# Editing a minibinder against a kinase association-domain protein

A phenylalanine projects from one of the target's helices, with more aromatic rings close by. The target is a protein containing a calcium/calmodulin-dependent protein kinase II association domain, and the binder is a 63-residue minibinder. Every structure and change in binding here is computed, with no measurement to confirm it.

Target sequence: MKHLVLMCFFVFVLNHSTSEKVDQRAQKQEILHVTEQLLDAISCRDFENYTALCDPQLTAFEPEALGNLVRGIKFHKFYFDNASGSDGKVMNTHILNPHVHLLGEDAAYIAYTRLTQYVDKHGQFHTQQSEETRIWQRKGDPFKWQQLHFHRSSPNK

Starting binder: MKLLGVSTQTRTIYSEIDGKVYELTIRLELYDDGDSPFFEVTIENVKDADGNDVSNEVIFPFA

Each candidate is compared with the parent sequence, the best design so far. Edits always name binder residues.

## Candidate 1

If the binder carries p.Glu16Asn/p.Ile26Lys/p.Ile59Ser, does modelled binding strengthen? Glu16 grazes target His126 and Gln128, strand residue Ile26 rests on target Ala65 and Leu66, and loop residue Ile59 meets target Gly88 and Tyr118.

Prediction: No, it weakens greatly. No reliable pose emerges. Making two hydrophobic contact residues polar is a plausible cause.

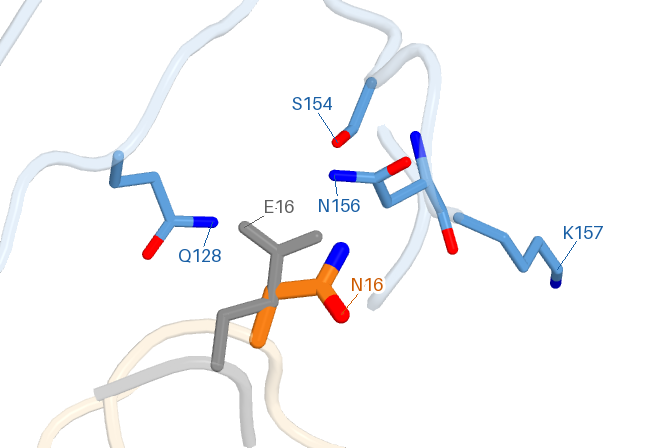
The p.Glu16Asn edit (old side chain gray, new orange) with target Gln128, Ser154, Asn156 and Lys157 (blue). Each close-up shows one of several predicted models, with close polar atoms joined by dashes; the description keeps to bonds found in a majority of the models.

## Candidate 2

What verdict would you give p.Ile26Val/p.Asn56Leu? Ile26 lies against target Ala65 and Leu66, while loop residue Asn56 brushes target Asn82 and Ser84.

Prediction: Unfavourable; binding goes down. Val26 keeps only Leu66, and Leu56 reaches target Phe78 and Tyr79. The binder shifts, and Ile17 loses target Tyr118 and His126, so the new packing may cost more than it brings.

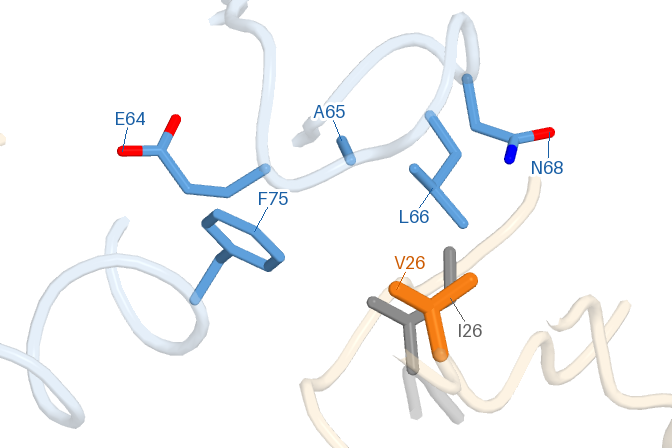
The p.Ile26Val edit with target Ala65 and Leu66.

## Candidate 3

Does modelled binding survive p.Ile17Phe/p.Ile26Val intact? Loop residue Ile17 contacts target Tyr118 and makes a backbone hydrogen bond to target His126. Ile26 meets target Ala65 and Leu66.

Prediction: Yes, and it improves. Phe17 spreads across target Met91, Thr116, Tyr118 and Gln128, while Val26 retains Leu66. The broad ring probably covers this surface better, though neither edit is tested alone. Both enter the parent sequence.

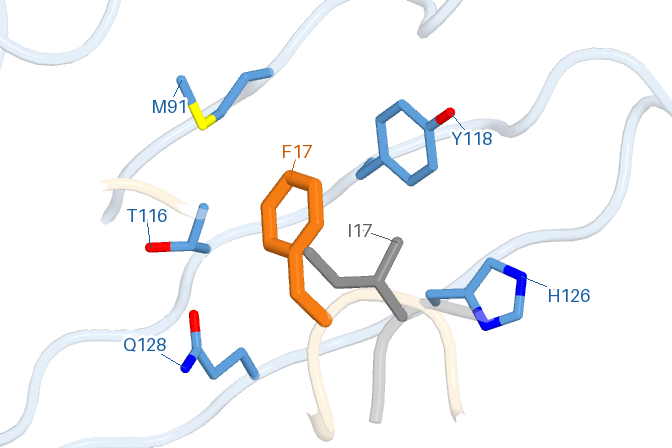
The p.Ile17Phe edit with target Met91, Thr116, Tyr118 and Gln128.

## Candidate 4

Is p.Glu16Ile/p.Asn56Ile expected to enhance or reduce affinity? Glu16 now leans on target Gln128, and Asn56 skims target Asn82.

Prediction: Expected to reduce it sharply. Both isoleucines keep those contacts, but binder Val46 and Ser55 leave target Phe78, and binder Tyr14 leaves target Lys157. Branched side chains may distort these loops.

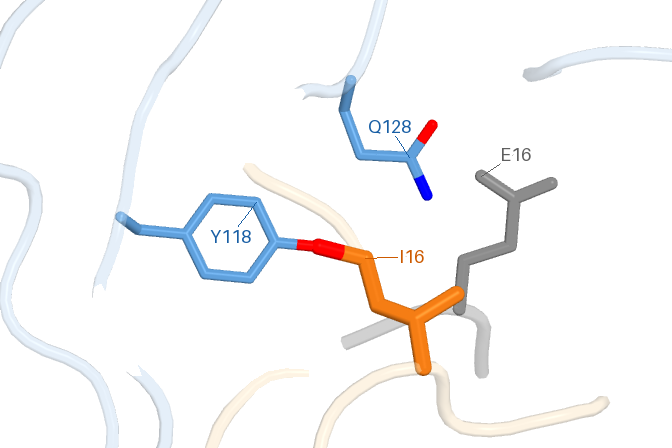
The p.Glu16Ile edit with target Tyr118 and Gln128.

## Candidate 5

How does p.Leu24Phe/p.Asn56Tyr/p.Pro61Arg affect modelled binding strength? Strand residue Leu24 touches target Glu64, Asn56 grazes target Asn82, and loop residue Pro61 sits against target Tyr79 and Met91.

Prediction: It decreases steeply. The model cannot place the binder confidently. Three larger side chains may crowd the interface, but their effects cannot be separated.

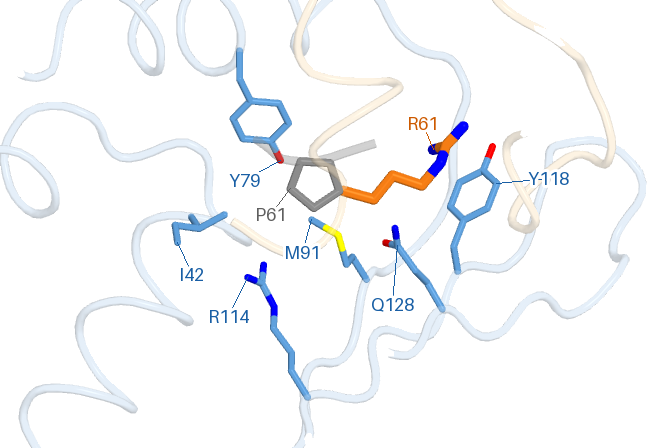
The p.Pro61Arg edit with target Tyr79, Met91, Arg114 and Tyr118.

## Candidate 6

If the binder carries p.Arg11Lys, does modelled binding strengthen? Arg11, on the first strand, lies against target Leu66.

Prediction: No, it stays about the same. Lys11 also meets Leu66, presumably because both residues offer a flexible hydrocarbon stem with a positive tip. The parent sequence keeps arginine.

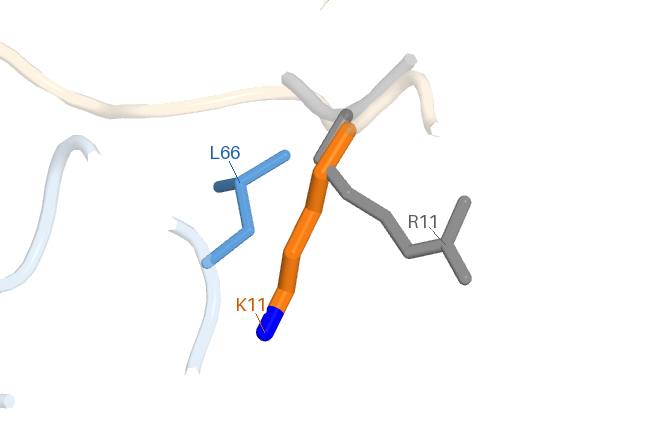
The p.Arg11Lys edit with target Leu66.

## Candidate 7

What verdict would you give p.Gln9Thr/p.Phe17Asn/p.Ser55Ala? Gln9 hydrogen-bonds to target Asn68, Phe17 covers the patch around target Tyr118, and Ser55 touches target Phe78.

Prediction: Unfavourable; binding goes down. Thr9 only brushes target Leu66, Asn17 makes just a backbone hydrogen bond to target His126, and Ala55 meets target Phe78 and Asn82. Losing the ring's packing or the glutamine's hydrogen bond could explain the decline.

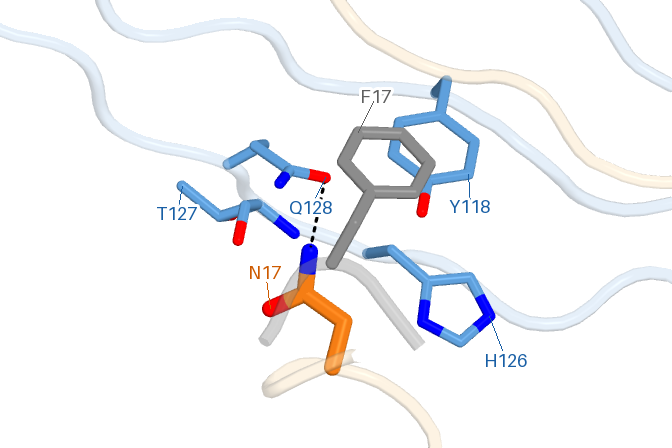
The p.Phe17Asn edit with target Tyr118, His126 and Gln128.

## Candidate 8

Does modelled binding survive p.Asp18Ser/p.Leu24Lys/p.Phe62Leu intact? Asp18 skims target His126, and Leu24 meets target Glu64. Phe62, in the binder's tail, contacts target Glu64, Phe75, Phe78 and Tyr79.

Prediction: No, it weakens severely. Ser18 has no stable partner, Lys24 moves to target Leu66, and Leu62 keeps only Tyr79. Leucine may be too small for this aromatic cluster, although the other edits could contribute.

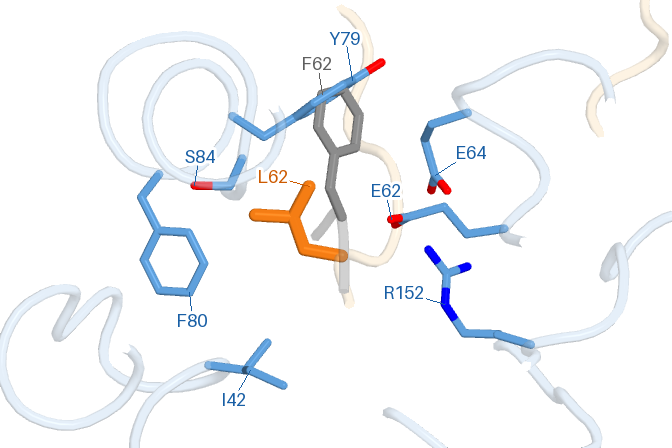
The p.Phe62Leu edit with target Glu64, Tyr79 and Phe80.

## Candidate 9

Is p.Asn56Trp expected to enhance or reduce affinity? Asn56 makes only glancing contact with target Asn82.

Prediction: Expected to reduce it sharply. This edit alone leaves no dependable pose. Leucine, isoleucine and tyrosine here also appear in poorer candidates, suggesting that the loop needs a small polar residue to hold its shape.

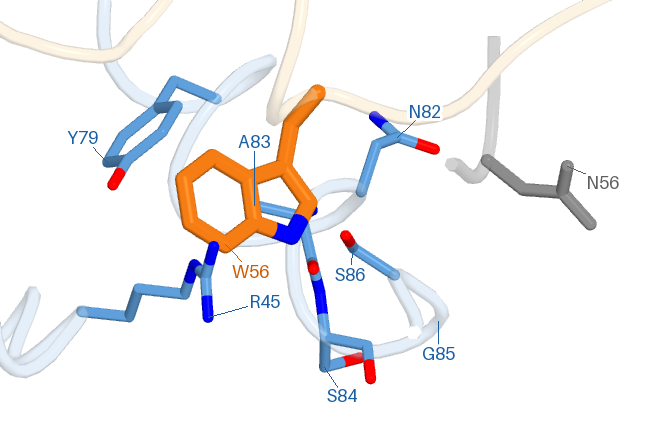
The p.Asn56Trp edit with target Tyr79, Asn82 and Ser84.

## Candidate 10

How does p.Arg11Met/p.Phe17Met affect modelled binding strength? Arg11 rests on target Leu66, and Phe17 on target Met91, Thr116, Tyr118 and Gln128.

Prediction: It decreases steeply. The binder's placement becomes uncertain. Methionine supplies neither arginine's charge nor phenylalanine's flat face, and either loss might matter.

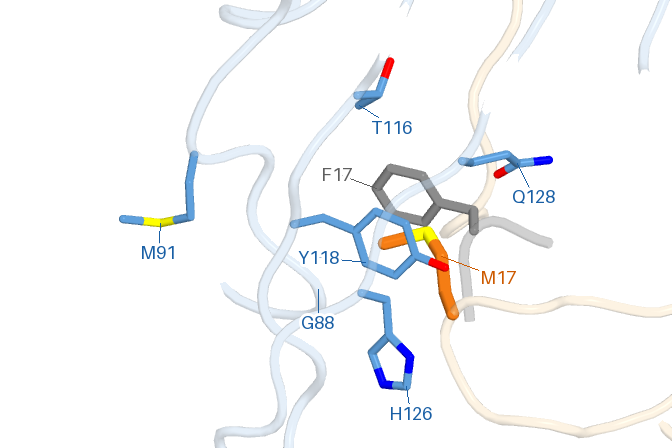
The p.Phe17Met edit with target Met91, Thr116, Tyr118 and Gln128.

## Candidate 11

If the binder carries p.Ser55Thr, does modelled binding strengthen? Loop residue Ser55 sits against target Phe78.

Prediction: Yes, it gets stronger. Thr55 and binder Val58 form backbone hydrogen bonds with target Asn82, binder Ile59 settles against that residue, and binder Phe60 takes up Phe78. The added methyl group seems to reposition the loop. The edit joins the parent sequence.

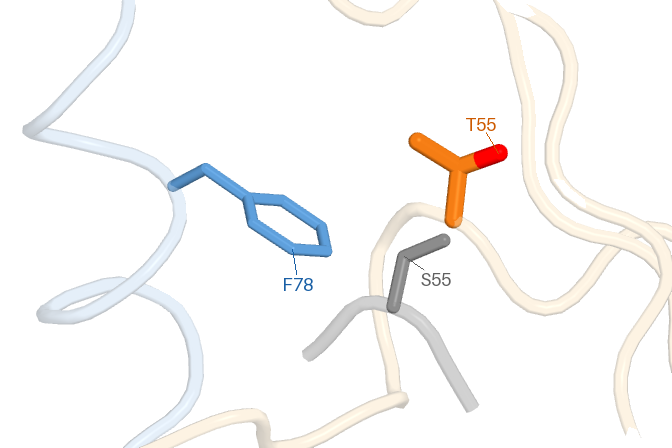
The p.Ser55Thr edit with target Phe78.

## Candidate 12

What verdict would you give p.Glu16Pro/p.Leu24Ile/p.Thr42Ser? Glu16 now touches target Gln128 and hydrogen-bonds to target Asn156 and, through backbone, Tyr118. Leu24 meets target Glu64 and Leu66, and strand residue Thr42 meets target Lys74.

Prediction: Favourable; binding goes up. Pro16 nestles against target Gln128 and Pro155, Ile24 keeps Glu64, and Ser42 grazes target Phe75. Proline may stiffen the loop in a way isoleucine cannot, but no single edit can claim the gain. All three carry forward.

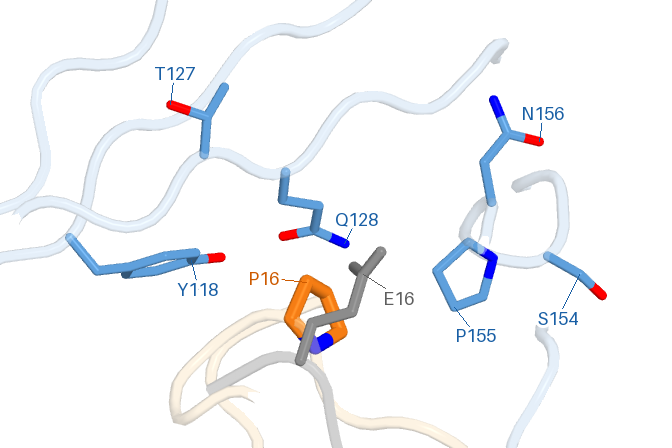
The p.Glu16Pro edit with target Tyr118, Gln128, Pro155 and Asn156.

## Candidate 13

Does modelled binding survive p.Pro61Ser intact? Pro61 now contacts target Arg45, Met91 and Tyr118.

Prediction: No, it weakens severely. Ser61 hydrogen-bonds to target Glu64 and Arg152, but binder Phe62 loses target Tyr79 and binder Ala63 loses target Tyr50. Proline's compact, rigid ring probably holds the tail in position, which would also fit the earlier result with arginine.

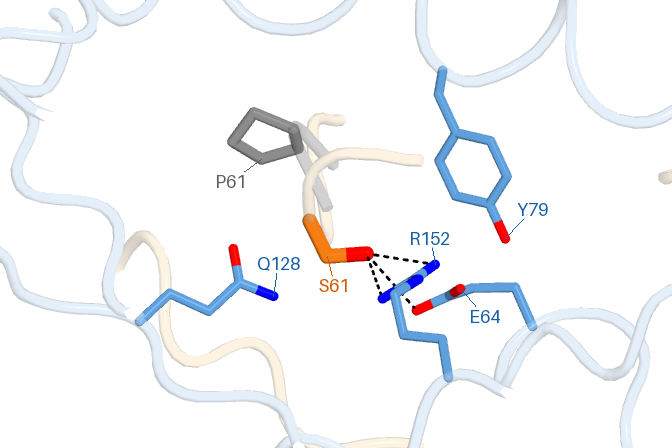
The p.Pro61Ser edit with target Glu64, Tyr79 and Arg152.

## Candidate 14

Is p.Glu57Asp expected to enhance or reduce affinity? Loop residue Glu57 brushes target Asn82.

Prediction: Expected to do neither. Asp57 keeps the charge and the light contact, so length appears unimportant here. The parent sequence is unchanged.

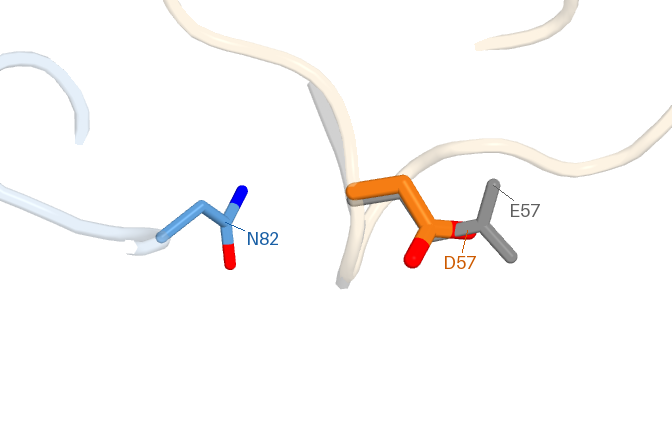
The p.Glu57Asp edit with target Asn82.

## Candidate 15

How does p.Arg11Tyr affect modelled binding strength? Arg11 still lies against target Leu66.

Prediction: It decreases steeply. No convincing pose is found. Alongside the lysine and methionine candidates, this suggests a preference for positive charge, although the Leu66 contact does not explain why.

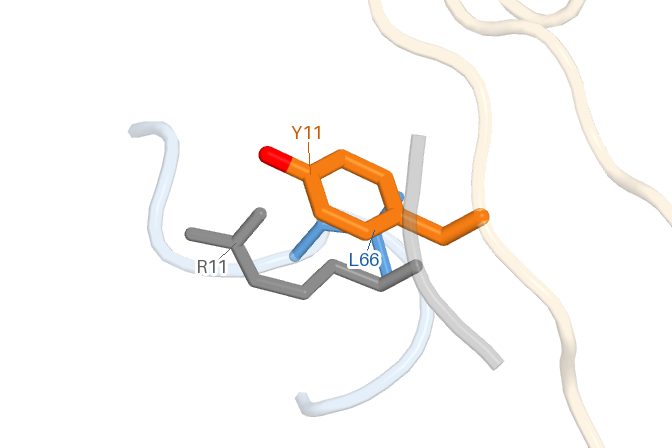
The p.Arg11Tyr edit with target Leu66.

## Candidate 16

If the binder carries p.Ile13Leu/p.Val21Glu/p.Glu57Asp, does modelled binding strengthen? Strand residue Ile13 touches target Leu66, Val21 has no lasting target contact, and Glu57 skims target Asn82.

Prediction: No, it stays about the same. Leu13 adds target Pro63 and Glu64, Glu21 stays clear of the target, and Asp57 still skims Asn82. The extra packing brings no evident benefit, and the parent sequence stands.

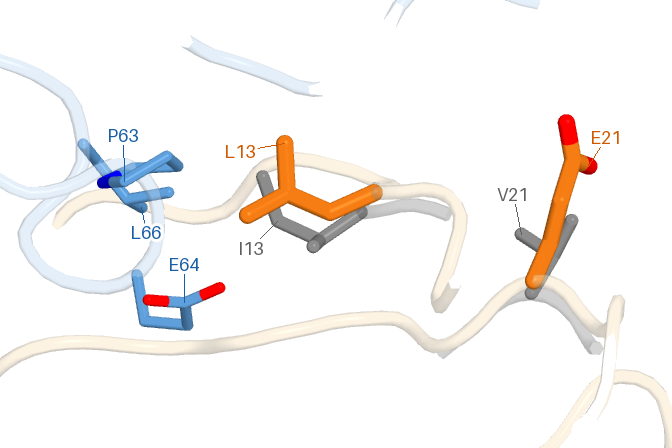
The p.Ile13Leu and p.Val21Glu edits with target Pro63, Glu64 and Leu66.

## The resulting design

Candidate 12 is the best overall, carrying p.Glu16Pro/p.Ile17Phe/p.Leu24Ile/p.Ile26Val/p.Thr42Ser/p.Ser55Thr. It is predicted to bind far better than the starting binder, with a confidently modelled interface.

Final binder: MKLLGVSTQTRTIYSPFDGKVYEITVRLELYDDGDSPFFEVSIENVKDADGNDVTNEVIFPFA

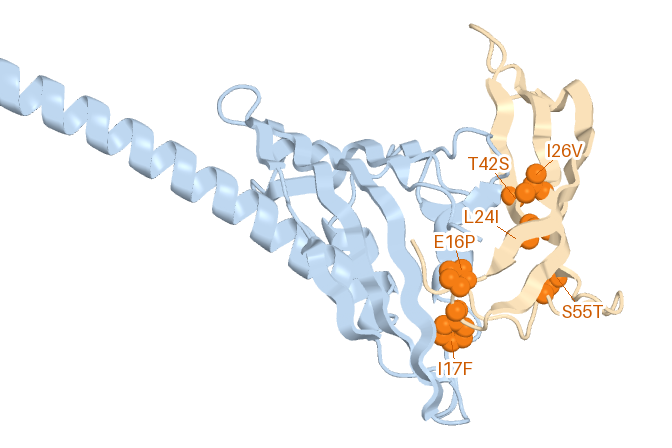
The final complex, with the target pale blue, the binder pale orange and the changed side chains as orange spheres.

## What this target wants

The predictions favor hydrophobic cover for target Phe75, Phe78 and Tyr79, supplied by binder Val41, Ile43, Val46, Val58 and the tail from Phe60 to Ala63. Within that tail, they favor proline at 61 and, less certainly, an aromatic ring at 62. Threonine at binder position 55 appears to set up backbone hydrogen bonds with target Asn82.

Near target Tyr118 and Gln128, the favored designs carry Pro16 and Phe17. Along target Glu64 to Asn68, they have aliphatic residues at binder positions 13, 24 and 26, a hydrogen-bonding Gln9, and arginine or lysine at 11.

The predictions argue against bulky hydrophobic residues at binder position 56, tyrosine at 11 and serine at 61. Candidates with lysine at 24 or 26 also fare badly, though always alongside other edits. Above all, the predictions favor keeping the loops and tail seated, since a new contact can come at the cost of existing ones.